# Editing a minibinder against a Clostridium YopX domain protein

The target is a YopX protein domain-containing protein from Clostridium.

Target sequence: MKSNIFAIYKGKEYPAGISADGRFVLRSDDENDMNYGFTNNTGINRTVKCFKYVLKSELDEVYRKNTKAEYCGYEFGVVDEFENMLLIYAMSGDYRIWLQLGMECVDKGIYQKWVEKKDVIVKVDKEVL

Starting minibinder: MLENLSDEELKELFKRLIDRLYDKEVDAQEIEEVFSFMSPKARIEVLAELGIEVKKNPKRRSARFLFLYLKNNYINDYIDDFIEEFEKRQ

Folding the sequences together gives this model.
């Protein structure tokens, strides 16, 4: 599972999350960061080498990356990714168009399709937090 | 109406609507509305439970979509709290 929050800490970008106490948690696969106050990650299900809790005031910037995909002239959300593929979806609009694009219905009013990344224009909206 | 329900009432309603989603009696957007009235803590708890169910029944595409959609739009800010809750339930 991946966060869509990122932070610039001392000039370096880290994937981040918000903790219940209002701090941010930075994640790193760079073992050298443990020399600079990051804690070794010994958790079974963690996917990163180390982490560090910081206050927002210690961050140069913190933002959320919101991803959309333009496919065949229409904008879609993205709910999954695998290799060179994105799972795009629509929850509104003309279902006849979605069917003509080869999308499949997965629920009432919800259509999705696995598409190659080369066939979409990825738009990432940066929301400064 | 929904704004008057407690987190406990909203969580119970969410669980019942998930059962009706499997029977195609409600759609994912109706369930999202209930979810959107919950506190962040309640959202984390019910979504962790749904995640366990989706993991056990991956062929339920509507529930899998709903899980991914709600996680991406409501939970990713609190991803560490979510992971902790999910791990407790396994």
């Amino acid at each position: 599972m991946k966060s869509n929050i990122f932070a610039i800490y001392k000039g370096k970008e880290y994937p981040a999350g918000i903790s219940a106490d209002g701090r941010f948690v930075l994640r790193s696969d760079d073992e050298n960061d443990m020399n600079y106050g990051f804690t070794n990650n010994t958790g079974i299900n963690r996917t990163v080498k180390c982490f560090k809790y910081v206050l927002k005031s210690e961050l140069d910037e913190v933002y959320r990356k919101n991803t959309k995909a333009e496919y065949c002239g229409y904008e879609f959300g993205v709910v999954d990714e695998f290799e060179n593929m994105l799972l795009i979806y629509a929850m509104s609009g003309d279902y006849r168009i979605w069917l003509q694009l080869g999308m499949e219905c997965v629920d009432k009013g919800i259509y999705q399709k696995w598409v190659e990344k080369k066939d979409v224009i990825v738009k990432v909206d940066k929301e400064v937090l | 109406m929904l704004e008057n329900l407690s987190d406990e009432e909203l969580k119970e309603l969410f669980k019942r609507l998930i059962d009706r989603l499997y029977d195609k009696e409600v759609d994912a957007q109706e369930i999202e509305e209930v979810f959107s009235f919950m506190s962040p803590k309640a959202r984390i708890e019910v979504l962790a439970e749904l995640g366990i169910e989706v993991k056990k029944n991956p062929k339920r595409r509507s529930a899998r979509f709903l899980f991914l959609y709600l996680k991406n739009n409501y939970i990713n800010d609190y991803i560490d709290d979510f992971i902790e809750e999910f791990e407790k339930r396994q």

All structures and binding effects here are computed estimates, and confirming them would take experiments.

## Helix 2 and the loop before helix 5

Q: If we make E32Y, do we lose affinity?

A: No, predicted affinity is kept. In the binder's helix 2, E32 only grazes target M91, while the tyrosine ring rests against it. Neighbouring binder residues lose contacts with target M91, D107 and K108, which may cancel the gain. The starting design stays.

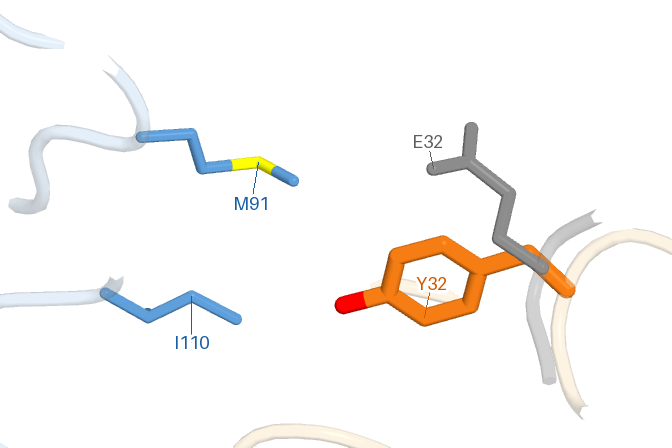
E32Y beside target M91 and I110, with the old side chain gray, the new one orange and target residues blue. Only one of the repeated predictions is pictured each time, with dashes for its possible hydrogen bonds; the text goes by what most predictions agree on, which may be fewer bonds.

Q: Does A28I make this a weaker binder?

A: No, a stronger one, by prediction. The helix 2 alanine offers only a backbone hydrogen bond to target D107. Isoleucine keeps that bond and settles against target D107 and I110, probably covering surface that a methyl group cannot reach. This candidate becomes the best design so far.

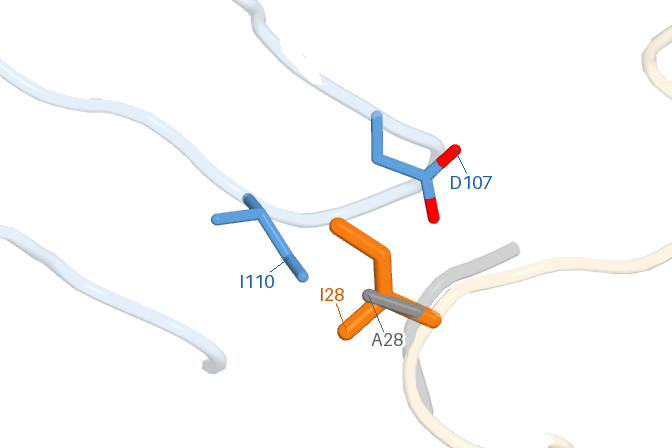
A28I with target D107 and I110.

Q: Does N76G improve recognition of the target?

A: No, modelled recognition is about the same. Binder loop residue N76 skims the target's first few residues, and glycine makes similarly faint contact. The binder shifts, trading its backbone bond with target I18 for one with A20, among other exchanges. We leave this edit behind.

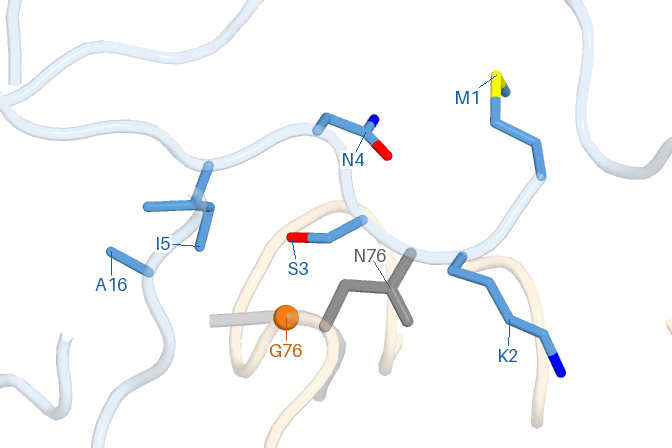
N76G near target S3, N4, I5 and A16.

## Helix 4 and its surroundings

Q: If R61K went into the binder, would the complex be more or less stable?

A: More stable, the prediction says. Both side chains form a salt bridge from helix 4 to target E104, but lysine also lies snugly against that glutamate. The closer fit, with the charge preserved, may explain the gain. K61 joins the best design so far.

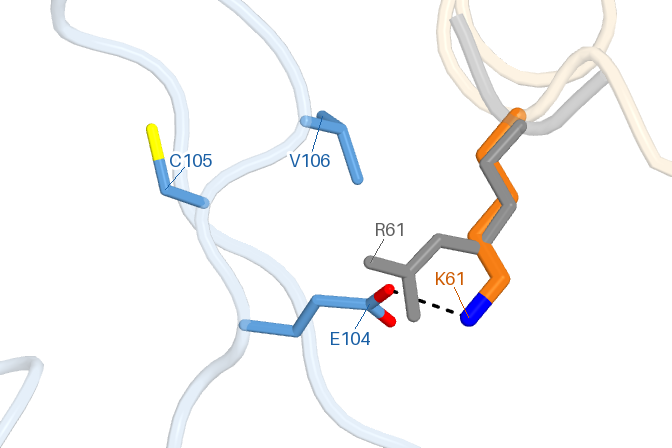
R61K with target E104, C105 and V106.

Q: If we make I28R, do we lose affinity?

A: Yes, predicted affinity falls. Arginine might seem a natural partner for target D107, but it forms no salt bridge there. It lies against target M91 and I110, giving up both the backbone bond and the side-chain contact with D107. We keep I28.

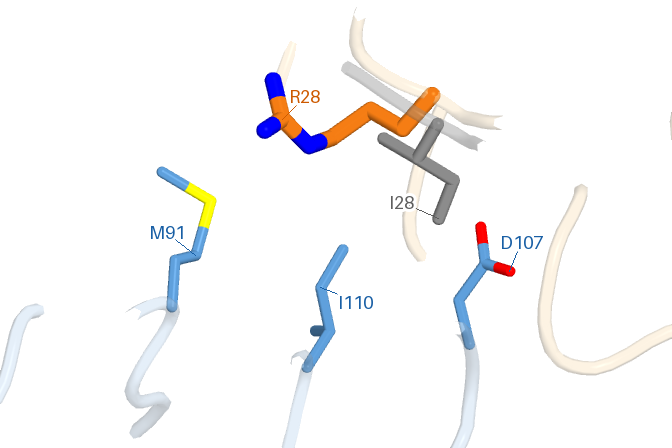
I28R among target M91, D107 and I110.

Q: Does S62K/D77L make this a weaker binder?

A: No, it is predicted to be much stronger. In helix 4, S62 hardly reaches target V106, whereas lysine leans on target D107 and forms a salt bridge with it.

In the binder's loop, D77 touches target I5, shares a backbone hydrogen bond with I18 and pairs with the target's R64. Leucine sacrifices the charge pair, keeps the backbone bond and nestles against both isoleucines, a good match for a nonpolar side chain. Next door, binder N76 gains hydrogen bonds to target S3 and N4. This candidate alone cannot divide the credit, and both edits carry forward.

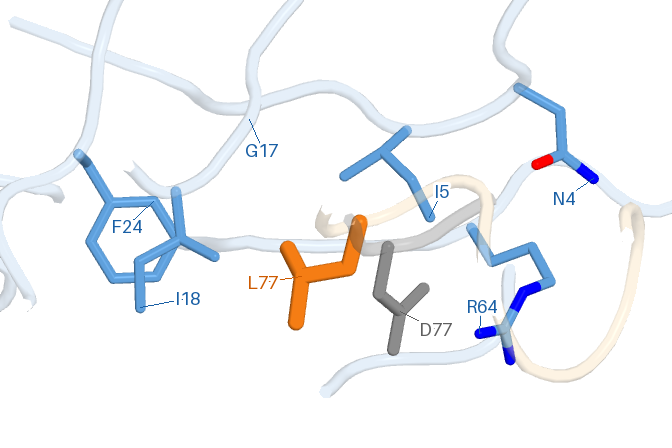
D77L with target I5, I18, F24 and R64.

Q: Does I28A/Y69I improve recognition of the target?

A: No, computed recognition worsens sharply. Alanine keeps the backbone bond to target D107 but loses the side-chain contacts with D107 and I110. In helix 4, Y69 spans target Y89 and M91, while isoleucine meets V79 and Y89. Undoing the helpful A28I probably costs something, so we cannot say how much is due to Y69I. Neither edit is kept.

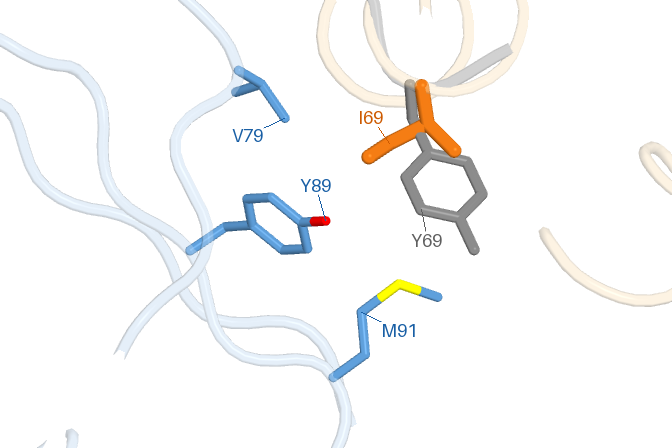
Y69I with target V79, Y89 and M91.

## The loop and its flanking helices

Q: If N76S went into the binder, would the complex be more or less stable?

A: Much less stable, by prediction. N76 now lies along target S3, N4 and I5, hydrogen bonding to the first two. With serine, the binder cannot be placed reliably, so its new contacts are unknown. Glycine was tolerated before these bonds formed, suggesting that asparagine's value depends on the loop's present arrangement. N76 stays.

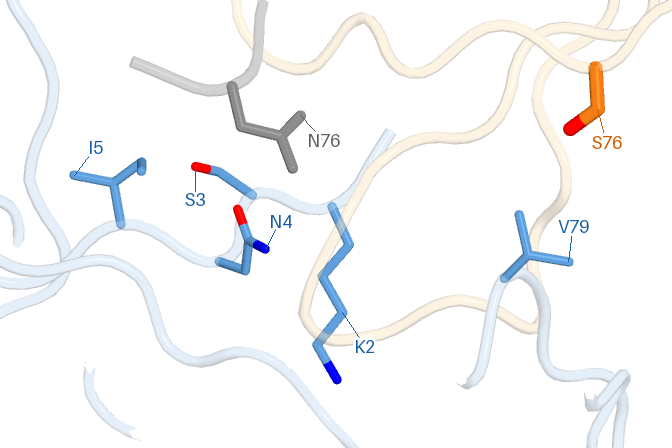
N76S laid onto the earlier design's pose, near target S3, N4 and I5.

Q: If we make D81E, do we lose affinity?

A: No, modelled affinity holds about steady. From helix 5, D81 brushes target I18, S19 and A20. Glutamate, one carbon longer, makes firmer contact with A20, but this small addition apparently matters little. The best design so far is unchanged.

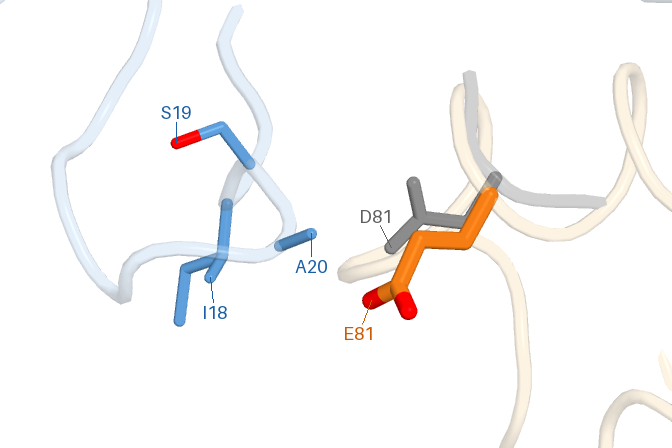
D81E beside target I18, S19 and A20.

Q: Does F65Y make this a weaker binder?

A: Yes, far weaker in the prediction. F65, in helix 4, sits in a hydrophobic patch made of target V79, Y89, V106 and I110. Tyrosine gains a hydrogen bond to target Q112 but loses V106, and the binder adopts a different pose. The patch may have no room for a hydroxyl in the original orientation. We keep F65.

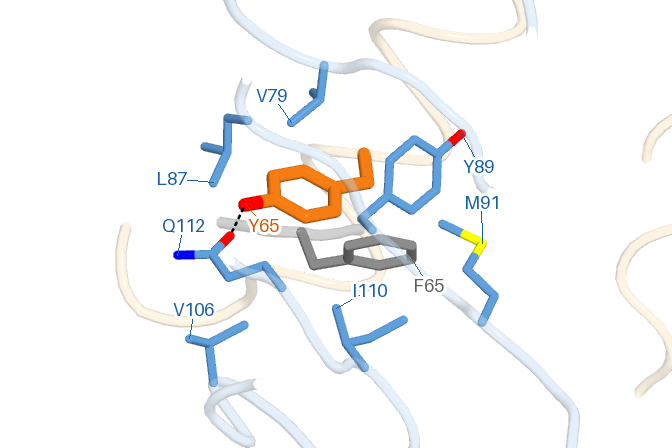
F65Y among target V79, Y89, V106, I110 and Q112.

Q: Does Y78L improve recognition of the target?

A: No, predicted recognition is much worse. The loop tyrosine rests on target I18, which leucine scarcely reaches. Binder L77 also loses its side-chain contact with I18, and N76 draws back from target S3. The ring may therefore help position the whole loop, and Y78 stays.

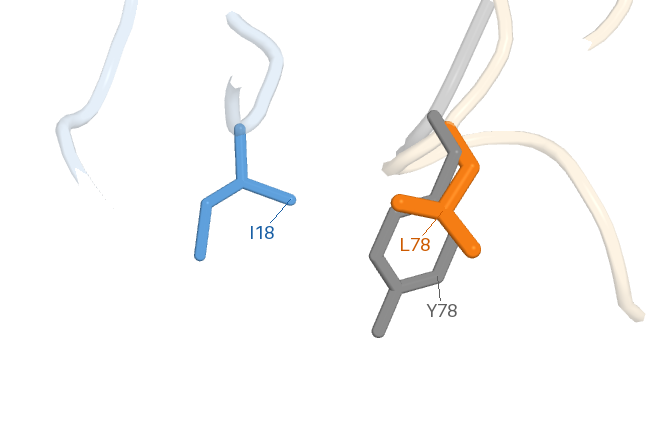
Y78L next to target I18.

Q: If R64L went into the binder, would the complex be more or less stable?

A: Far less stable, as modelled. The binder's R64, in helix 4, forms a salt bridge with the target's D80. Leucine is shorter and uncharged, finds no lasting contact, and the pose shifts. The charge pair probably helps anchor this helix, and we keep it.

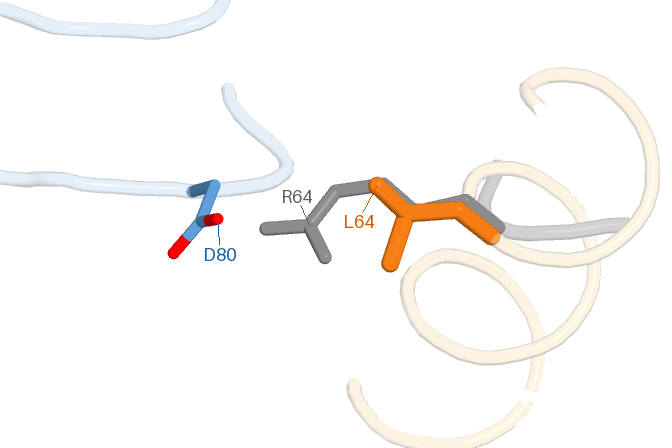
Binder edit R64L opposite target D80.

## The target's N-terminus and charged sites

Q: If we make K71V, do we lose affinity?

A: Yes, computed affinity drops. From helix 4, K71 lies against target M1 and hydrogen bonds to the backbone of K2. Valine still touches M1, but its side chain cannot donate that bond, and binder F86 loses M1. These losses seem to outweigh new contacts nearby, so K71 stays.

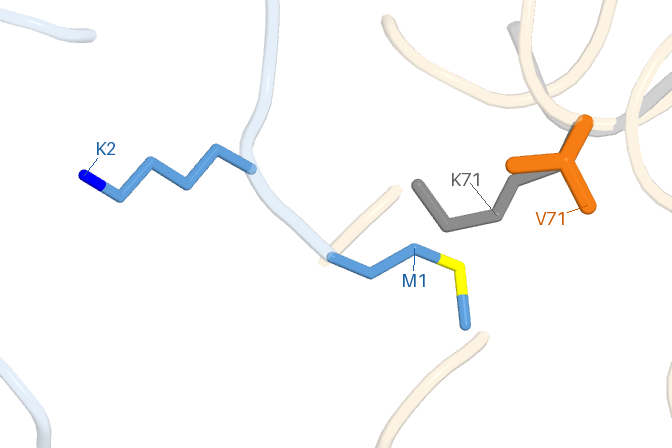
K71V with target M1 and K2.

Q: Does F82A make this a weaker binder?

A: Yes, it is expected to be much weaker. The helix 5 phenylalanine presses against target M1, while alanine holds no consistent contact. The binder shifts, and its N76 loses the bonds to target S3 and N4 while picking up a backbone bond with I18. The ring likely helps seat this end of the interface. F82 is retained.

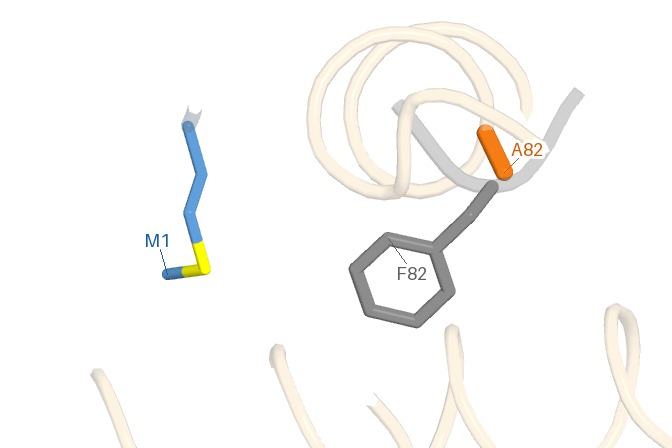
F82A beside target M1.

Q: Does L77D improve recognition of the target?

A: No, modelled recognition worsens. Aspartate restores the salt bridge to the target's R64 and keeps the backbone bond with I18, but loses side-chain contact with I18. Binder K71 and N76 also lose their bonds to target K2 and S3. Because K62 is still present, this reversal shows that leucine contributes in its own right, and we keep it.

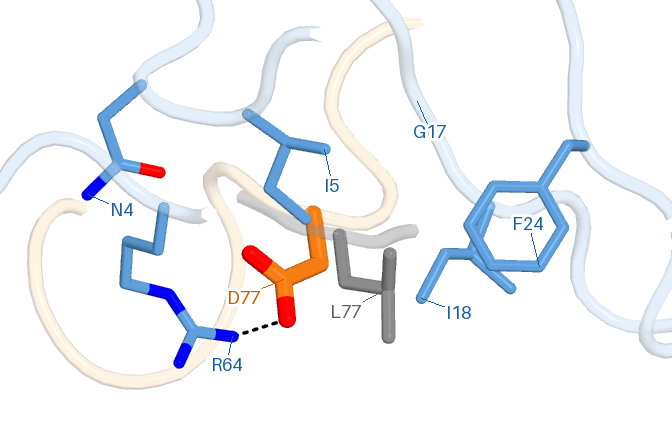
L77D with target I5, I18, F24 and R64.

Q: If N76T went into the binder, would the complex be more or less stable?

A: Much less stable, according to the prediction. As with serine, no trustworthy binding arrangement emerges. In this version of the loop, a short hydroxyl-bearing side chain seems unable to replace asparagine against target S3, N4 and I5. N76 remains.

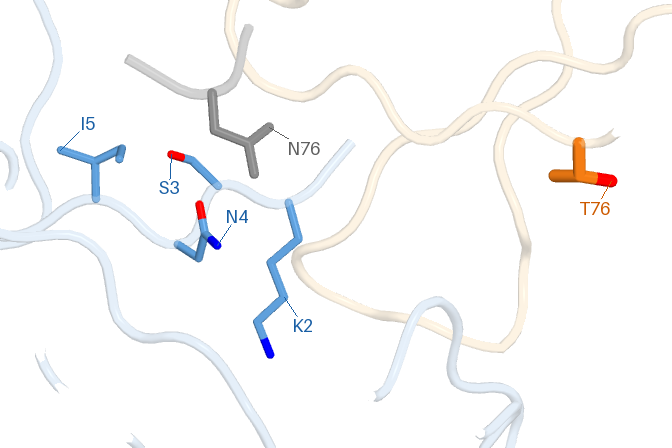
N76T laid onto the earlier design's pose, near target S3, N4 and I5.

Q: If we make I28N, do we lose affinity?

A: Yes, predicted affinity falls. Asparagine hydrogen bonds to target D107 and touches I110, but lacks isoleucine's close fit against D107, and binder F65 slips off target V106. Taken with alanine and arginine, this suggests that the site prefers nonpolar bulk reaching both D107 and I110. We keep I28.

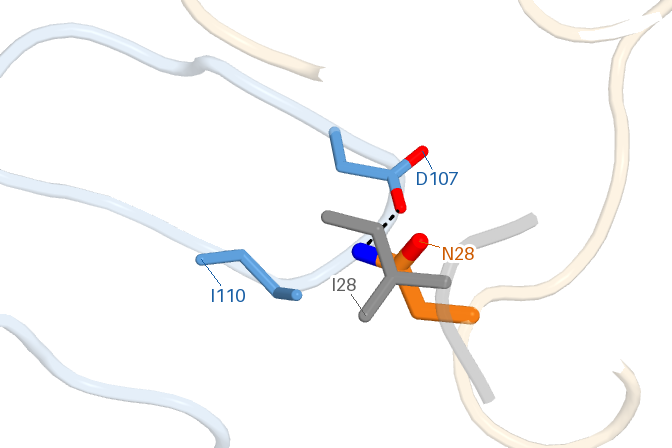
I28N with target D107 and I110.

Q: Does D80Y make this a weaker binder?

A: Yes, far weaker by prediction. The binder's D80, in helix 5, forms a salt bridge with target R27. Tyrosine removes the charge and adds bulk, and either could be responsible, since the modelled pose is too uncertain to interpret. The aspartate stays.

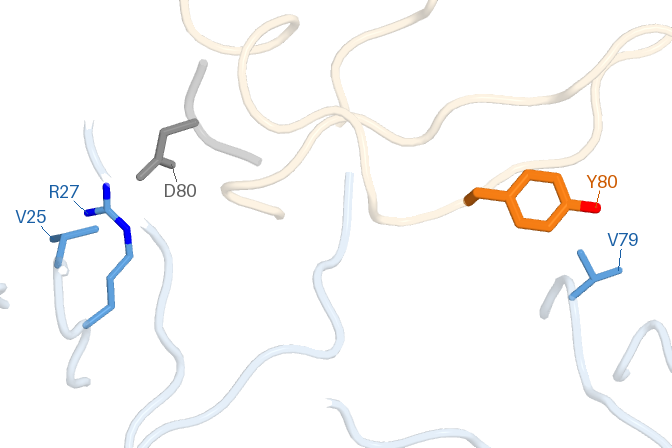
Binder edit D80Y laid onto the earlier design's pose, near target V25, R27 and V79.

Q: Does K62L improve recognition of the target?

A: No, computed recognition declines. Leucine still leans on target D107 but cannot form lysine's salt bridge, and binder F65 loses contact with target V106. Touching the aspartate appears to be worth less without the opposite charge. We keep K62.

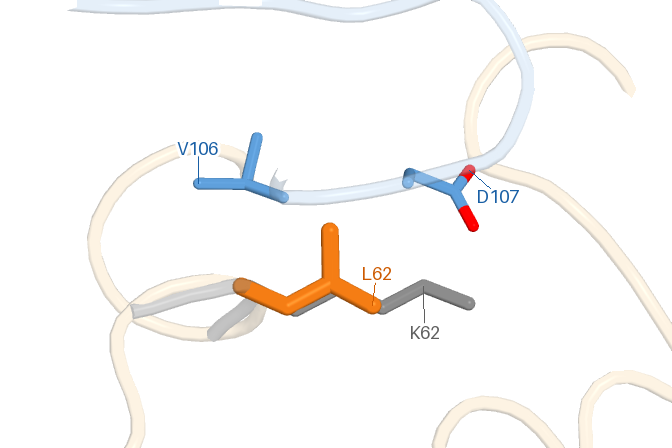
K62L with target V106 and D107.

## The whole interface

The best design overall carries A28I/R61K/S62K/D77L. It is predicted to bind far better than the starting design, with a confidently modelled interface.

Final minibinder: MLENLSDEELKELFKRLIDRLYDKEVDIQEIEEVFSFMSPKARIEVLAELGIEVKKNPKRKKARFLFLYLKNNYINLYIDDFIEEFEKRQ

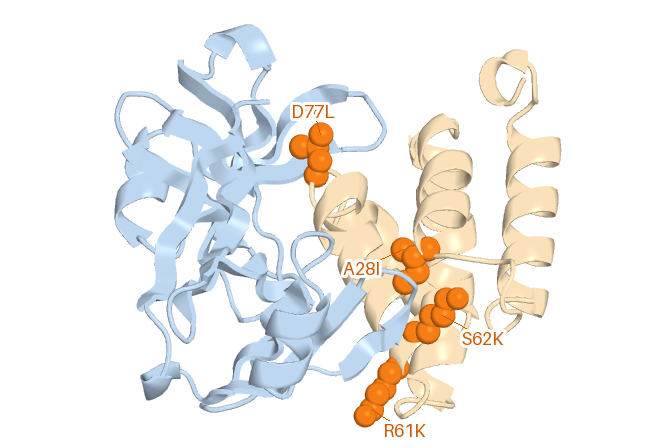
The final complex, with the target pale blue, the binder pale orange and side chains that differ from the start as orange spheres.

What does this target want from a binder? On its hydrophobic strand surfaces, the predictions favor well-fitted nonpolar and aromatic side chains: binder F65 in the target's V79, Y89, V106 and I110 patch, binder I28 against target D107 and I110, and binder L77 and Y78 over target I18. Binder Y69 covers target Y89 and M91, though it was never edited alone.

They also favor complementary charges, with binder K61, K62 and R64 meeting target E104, D107 and D80, respectively, and binder D80 meeting target R27. At the target's N-terminus, they favor a ring at binder position 82 against M1, a long hydrogen bond donor at 71 for K2, and asparagine at 76 for S3 and N4.

The predictions argue against removing those charges, shrinking the rings at binder positions 78 and 82, adding a hydroxyl at 65, or putting serine or threonine at 76. They also disfavor the polar replacements tried at 28 and 77, even those that bring a hydrogen bond or salt bridge of their own.